A phenylalanine sits in a loop at the very start of the target chain, just ahead of a strand flanked by helices. The target is the ERCC4 domain-containing protein of Staphylothermus marinus, and the binder is a 69-residue minibinder. All structures and binding effects here are predictions, not measurements, and may be mistaken.

Target: MGFCDYIVSVDEYFVGVERKTPSDFANSVIDNRVFNQAYMLSIIFPRSYILIEGFMFEAQAFSNFPRRAYIGALVSLSLKTAPHGQRGSVSIISVETKSDVITFLELLNKQLEEKDFTNL

Starting binder: RKSFIIDLDSDPYVIIFWTGDGEKEIYETPEEIKAILEEFKKFSNLPPDEAVKEIKKLFKKFKKIFFNN

The predicted pose of the binder on its target:
């Protein structure tokens, strides 16, 4: 098991993208796995994403993870993944479907290339 | 500038390229590249400072294969 599911590259600039279902996200919050993953992404990549594919209700339905706890985890993770000196950013993004994941990757790749965000 | 996506969630691993027309091309990862990507999976067991060093070496190898052709 690696650090991420996708690597987006523009020349020598690499961005890590970890995909999670809402249930996997919830489970990874419960066992602290997501926080450890975010930390590792932040030291490996200048920019990374945790991409949640699916709907928040799935965590409640399939992992018995309350809505308030889910939102709290998103808030907590966003505060903990802000850049710190030499660490890269880790952003948490939600999309609905696998097709949206592919679209996210395409647009991320194109916008990194077009807008010159790669010089960090 | 050259850009691509490596899909590590697929079996086999694939590399996605964007053409100048915005179309994508998908290729099964060559065996040499697959071996490098398997090394990437092992980095999760290294101390953080060693993992960064190995990732940078990995990206150098990718550069030689993908960008110097």

The binder's first strand pairs with the target's strand through backbone hydrogen bonds, while its helices lie against neighbouring hydrophobic residues. Each variant is compared with the parent, the best design so far.

## Variant 1: positions 5 and 18

The mutations are isoleucine 5 to lysine and tryptophan 18 to arginine, both in strands. Binder Ile5 rests on target Tyr6, Val8 and Leu105, and binder Trp18 on target Glu106. Carrying both, the binder is predicted to attach far less firmly. No reliable pose emerges. A charge on that hydrophobic patch is a plausible cause, though the pair is not separated.

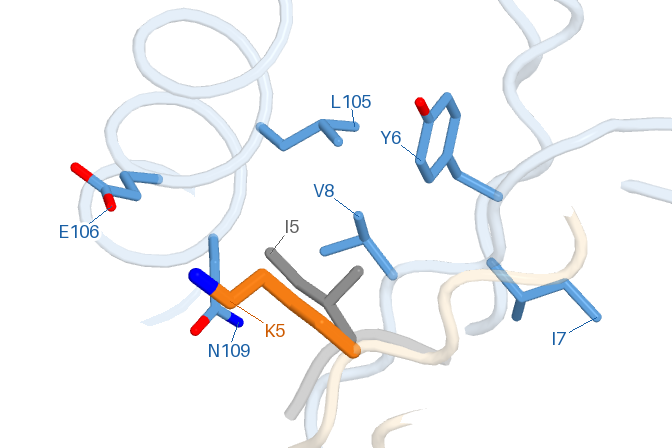
Isoleucine 5 to lysine (old side chain gray, new orange) near target Tyr6, Val8 and Leu105 (blue). Each close-up shows one of several predicted models, with close polar atoms joined by dashes; the discussion ignores those that don't recur across predictions.

## Variant 2: positions 8 and 40

Leucine 8 goes to tyrosine and phenylalanine 40 to arginine. Binder Leu8, just past the first strand, bonds to the backbone of target Asp5 and contacts Asp5 and Ile7; binder Phe40 meets target Phe3. Predicted binding strength shrinks sharply. The complex is too uncertain to read, but arginine seems a poor replacement in an aromatic pairing.

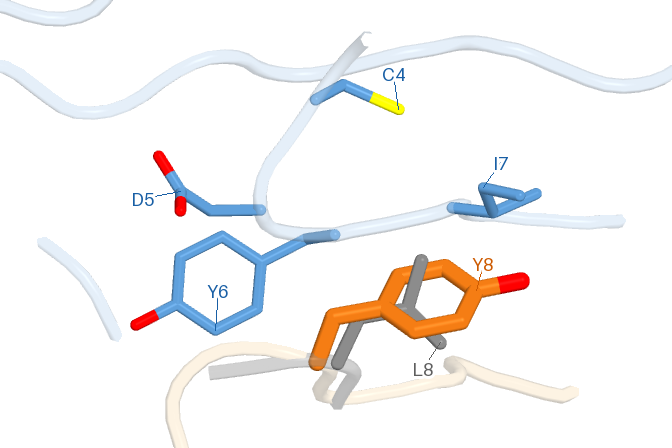
Leucine 8 to tyrosine near target Asp5 and Ile7.

## Variant 3: positions 4 and 44

Next come phenylalanine 4 to lysine and serine 44 to tyrosine. Binder Phe4 pairs with target Ser9 and lies against it; binder Ser44 bonds to the backbone of target Met1 and touches Phe3. Modelled with the target, this variant is seemingly a weaker binder. Without a dependable pose, either the lost ring at 4 or the added bulk at 44 could be responsible.

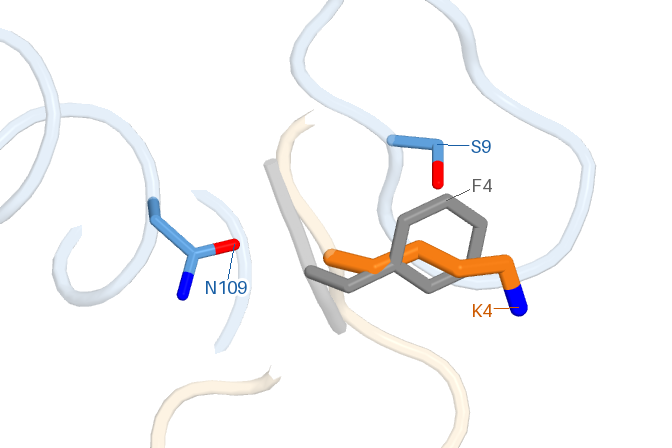
Phenylalanine 4 to lysine near target Ser9 and Asn109.

## Variant 4: positions 8 and 40

Leucine 8 to valine joins phenylalanine 40 to leucine, changing the side chains on target Asp5 and Ile7, and on target Phe3, respectively. The binder is expected to attach less firmly. Its placement is uncertain. Both replacements are hydrophobic but smaller, suggesting that shape matters at one or both positions.

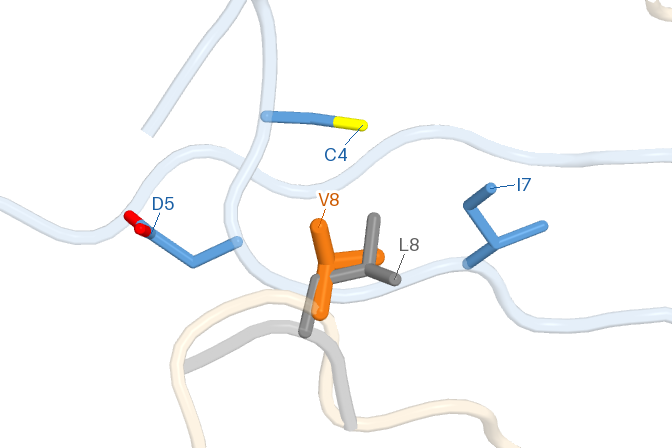
Leucine 8 to valine near target Cys4, Asp5 and Ile7.

## Variant 5: position 48

Proline 48 to tryptophan alters the binder's second helix where it meets target Met40. The computed strength of binding falls. No trustworthy pose results; the large ring may not fit, or the helix may miss proline's rigidity.

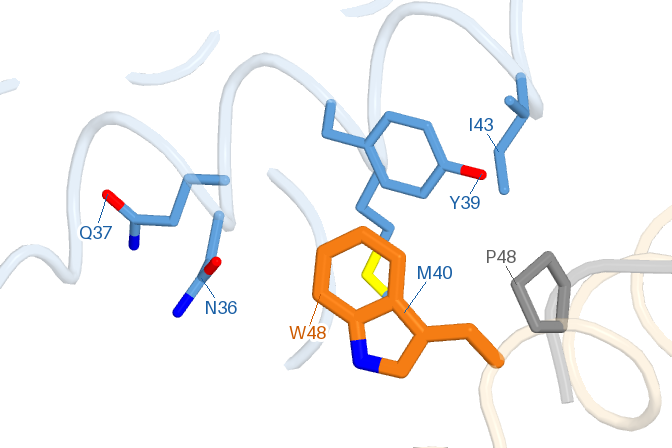
Proline 48 to tryptophan near target Tyr39, Met40 and Ile43.

## Variant 6: positions 18 and 56

Tryptophan 18 goes to isoleucine and lysine 56 to glutamate. Binder Trp18 leans on target Glu106, while Lys56 has no lasting target contact. In the model, this variant appears to be a stronger binder, and it becomes the parent.

Binder Ile18 only grazes target Glu106 and Asn109, and binder Glu56 grazes target Ile43. The gains lie elsewhere: binder Asp9 reaches target Tyr6 and forms a salt bridge with Lys98, and binder Lys24 settles on target Glu106, although binder Leu8 leaves target Ile7. Removing the bulky ring may let the sheet reseat, but neither mutation is tested alone.

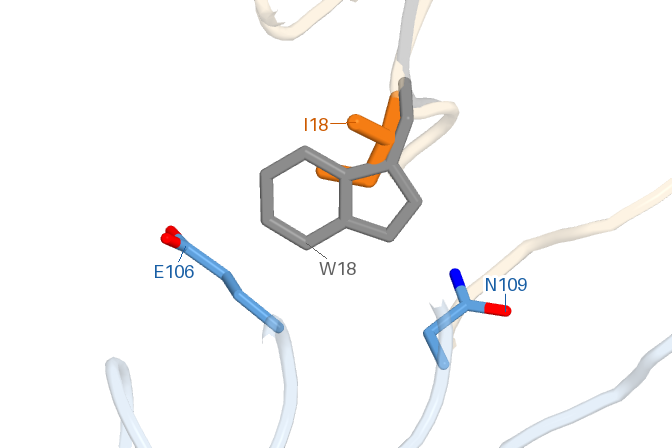
Tryptophan 18 to isoleucine near target Glu106 and Asn109.

## Variant 7: positions 56 and 59

The mutations are glutamate 56 to methionine and phenylalanine 59 to histidine. Binder Glu56 brushes target Ile43, and binder Phe59 sits against target Phe14 and Phe45. With these, the binder is predicted to hold less firmly. Met56 finds no steady partner, His59 keeps only target Phe14, and binder Asp9 loses target Tyr6 and Lys98. A smaller, polar ring probably suits this aromatic patch poorly.

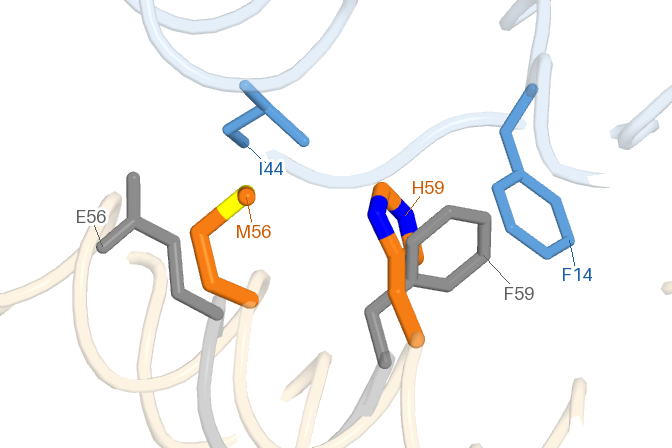
Phenylalanine 59 to histidine and glutamate 56 to methionine near target Phe14 and Ile44, with the old binder laid onto the new pose.

## Variant 8: positions 8 and 9

Leucine 8 goes to glutamate and aspartate 9 to tryptophan. Both residues bond to the backbone of target Asp5, and binder Asp9 also touches target Tyr6 and forms salt bridges with Arg19 and Lys98. Expected binding strength drops steeply. No pose is credible. Tryptophan cannot make those bridges, and glutamate may be repelled by target Asp5.

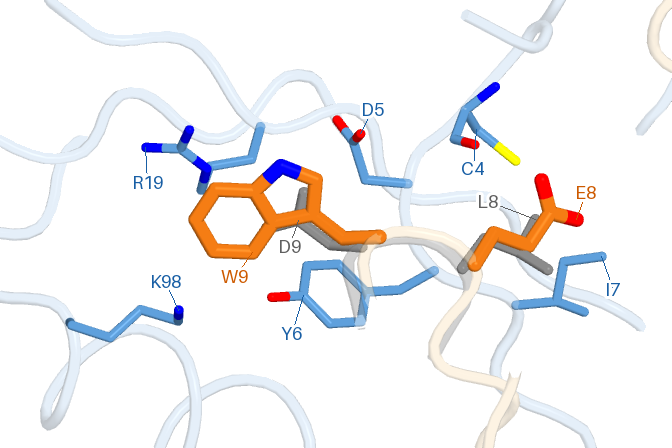
Aspartate 9 to tryptophan and leucine 8 to glutamate near target Asp5, Arg19 and Lys98.

## Variant 9: positions 2 and 9

Lysine 2 to tyrosine accompanies aspartate 9 to tyrosine. Binder Lys2 holds target Asp11 through its backbone, while binder Asp9 links target Arg19 and Lys98. The modelled variant looks a much weaker binder. Tyr2 keeps its bonds, and Tyr9 stays on target Asp5 but loses Tyr6 and the salt bridges. The missing negative charge is the likelier cause, even though it sat close to another acid.

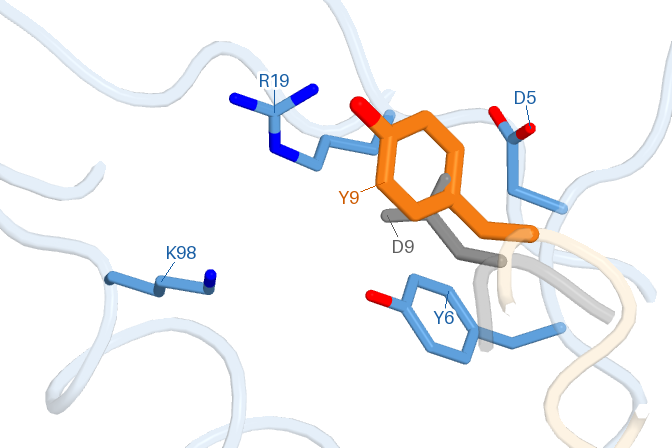
Aspartate 9 to tyrosine near target Asp5, Tyr6, Arg19 and Lys98.

## Variant 10: position 4

Phenylalanine 4 to leucine changes the strand residue paired with target Ser9. Carrying it, the binder is predicted to attach far less firmly. No convincing pose remains. Leucine can make the same backbone bonds, so the ring itself seems important, perhaps in steadying the strand; this also fits the lysine in variant 3.

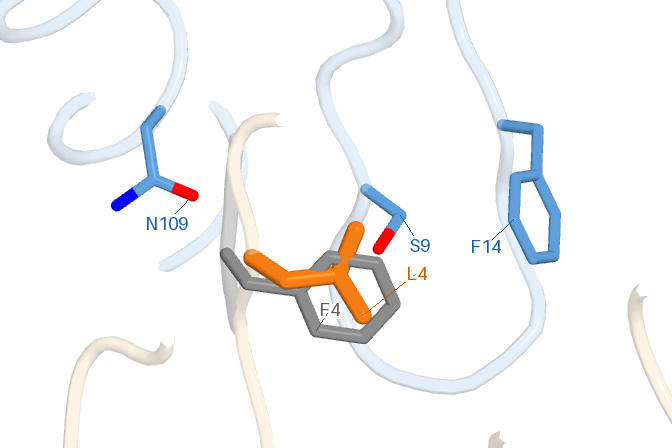
Phenylalanine 4 to leucine near target Ser9, Phe14 and Asn109.

## Variant 11: positions 45 and 55

Asparagine 45 goes to serine and isoleucine 55 to glycine. Binder Asn45 skims target Met1, and binder Ile55 presses on target Phe3 and Ile44. The predicted strength of binding grows, and this variant becomes the parent.

Neither new residue holds a steady target contact. Instead, binder Phe40 gains target Phe45, binder Phe43 gains target Phe3, and binder Lys41 gains target Met1. Glycine usually destabilizes a helix, but here the vacated space may let the aromatic rings close in. The serine's share is unknown.

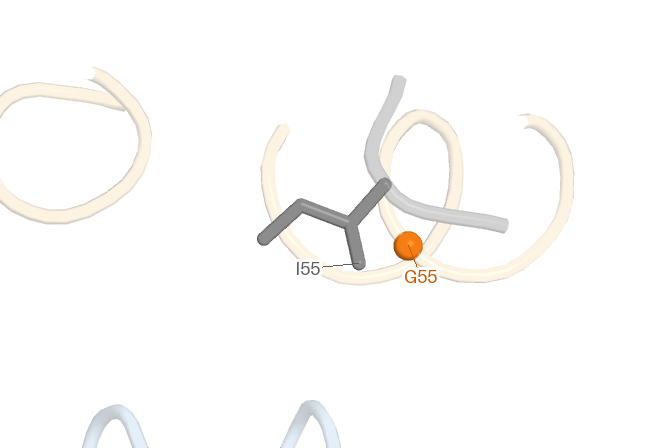
Isoleucine 55 to glycine, with the old binder laid onto the new pose and no target residue close enough to draw.

## Variant 12: position 52

Valine 52 to lysine replaces a second-helix residue lying on target Ile43. Modelled in the complex, the variant is seemingly a stronger binder, and the lysine is carried forward. Lys52 hardly reaches target Ile43; binder Phe67 gains target Phe14, while binder Lys41 leaves target Met1. The helix may shift a little, but these contacts do not clearly explain the gain.

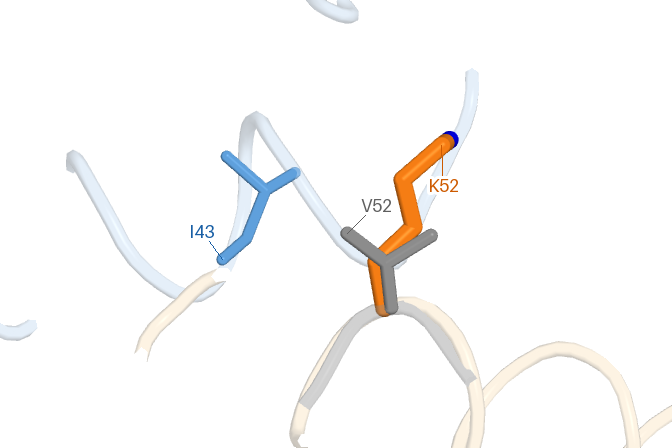
Valine 52 to lysine beside target Ile43.

## Variant 13: positions 24 and 63

The mutations are lysine 24 to arginine and lysine 63 to arginine. Binder Lys24 forms a salt bridge with target Glu106, and binder Lys63 lies on target Glu12 and Phe14. The binder is expected to attach about as firmly, so the parent stays. Both arginines keep these contacts, and Arg63 adds a bridge to target Glu12, but binder Phe67 loses target Phe14. Either basic residue seems to serve.

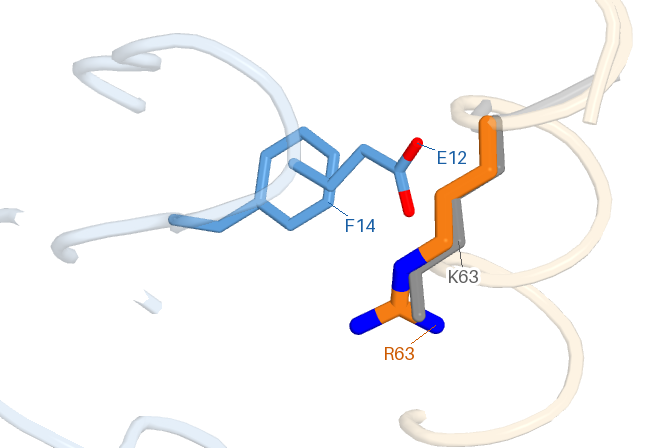
Lysine 63 to arginine near target Glu12 and Phe14.

## Variant 14: positions 44 and 59

Serine 44 goes to arginine and phenylalanine 59 to methionine. Binder Ser44 touches target Phe3, and binder Phe59 now spans target Phe14, Ile44 and Phe45. Computed binding strength shrinks greatly. Arg44 meets target Gly2 instead, Met59 loses target Phe45, and binder Phe40 loses target Cys4 and Phe45. Either mutation could be loosening the aromatic cluster.

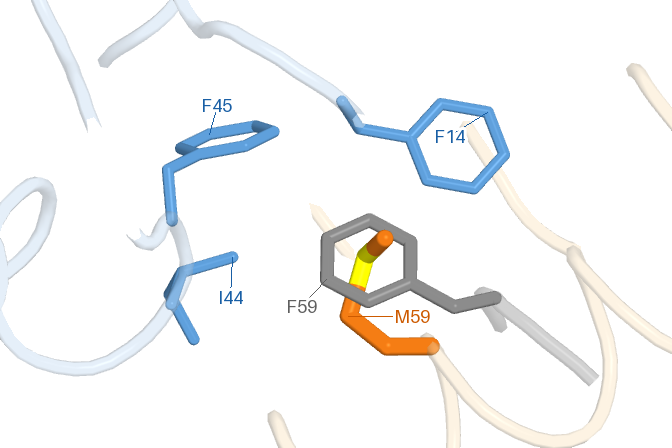
Phenylalanine 59 to methionine near target Phe14, Ile44 and Phe45.

## Variant 15: position 43

Phenylalanine 43 to leucine changes a first-helix contact with target Phe3 and Ile44. The model suggests a weaker binder. Leu43 keeps both partners, while binder Asp9 slips off target Tyr6 and binder Lys24 packs less against target Glu106. The smaller side chain may fill the space less well, though the link to those distant shifts is unclear.

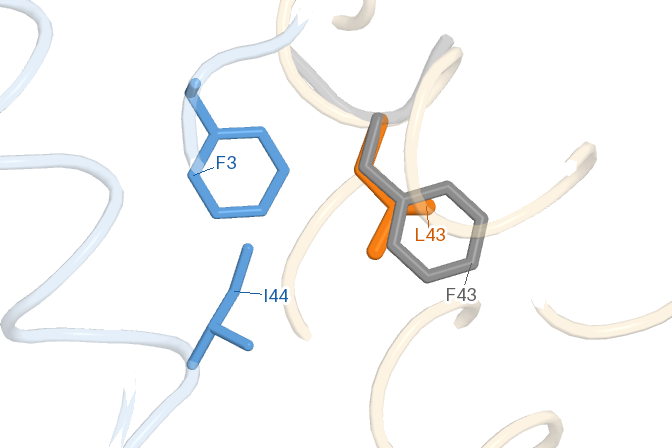
Phenylalanine 43 to leucine near target Phe3 and Ile44.

## Variant 16: position 1

Arginine 1 to serine alters the binder's tip, which forms a salt bridge with target Asp11 and bonds to the backbone of Glu113. Carrying serine, the binder is predicted to attach with about equal firmness, and the parent is kept. Ser1 hydrogen-bonds to target Glu113 but gives up the bridge, which is probably worth little at a chain end.

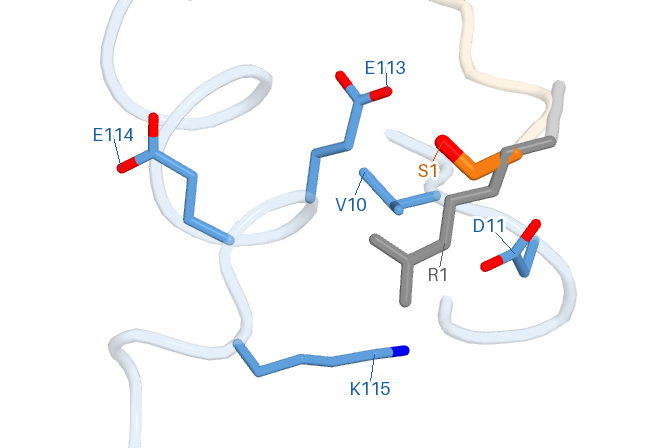
Arginine 1 to serine near target Asp11 and Glu113.

## Variant 17: position 1

Arginine 1 to histidine replaces the same contacts with target Asp11 and Glu113. Predicted binding strength persists, leaving the parent in place. His1 merely brushes target Asp11, so serine's hydrogen bond also appears dispensable.

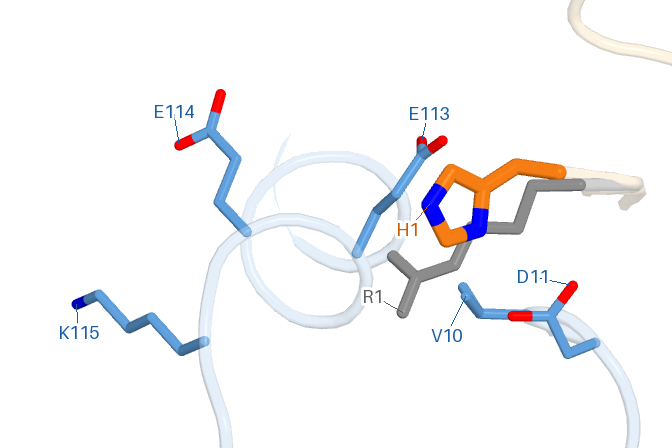
Arginine 1 to histidine near target Asp11 and Glu113.

## Variant 18: positions 55 and 59

Glycine 55 goes to asparagine and phenylalanine 59 to methionine. Binder Gly55 only just meets target Ile44, while binder Phe59 covers target Phe14, Ile44 and Phe45. As modelled, this is seemingly a far weaker binder. Asn55 rests on target Ile44 and bonds to its backbone, but Met59 retains only target Phe14, and binder Ser44 loses target Phe3. Refilling position 55 may push the helix away; methionine, shared with variant 14, is also suspect.

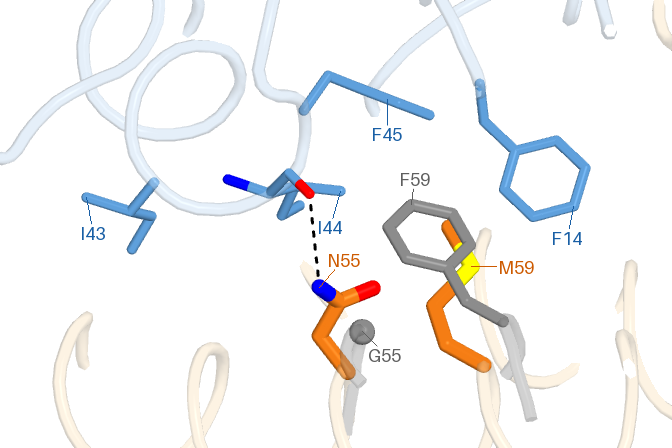
Phenylalanine 59 to methionine and glycine 55 to asparagine near target Phe14, Ile44 and Phe45.

## What the target wants

The best design is variant 12, carrying Ile18, Ser45, Lys52, Gly55 and Glu56. It is predicted to bind far more strongly than the starting binder, with a confidently modelled interface.

Final binder: RKSFIIDLDSDPYVIIFITGDGEKEIYETPEEIKAILEEFKKFSSLPPDEAKKEGEKLFKKFKKIFFNN

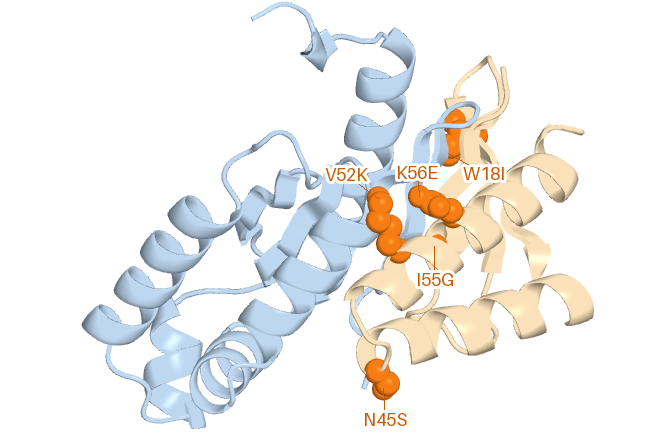
The final complex, with the target pale blue, the binder pale orange and the side chains that differ from the start as orange spheres.

The predictions favor a binder strand paired along target Asp5 to Asp11, with a phenylalanine at binder position 4 and, less certainly, leucine at 8 and a hydrophobic residue at 5 facing target Val8 and Leu105. They also favor phenylalanines at binder 40, 43 and 59 against target Phe3, Phe14, Ile44 and Phe45, although only 43 is tested alone.

Among charges, they favor an acid at binder 9 for target Arg19 and Lys98, and accept lysine or arginine at 24 and 63, facing target Glu106 and Glu12. Position 1 is tolerant. Smaller residues at 18 and 55 accompany predicted gains, as does lysine at 52. The predictions argue against tryptophan at 48 and, from paired mutations, against bulk at 44, aromatics at 9 and charges on the hydrophobic patches.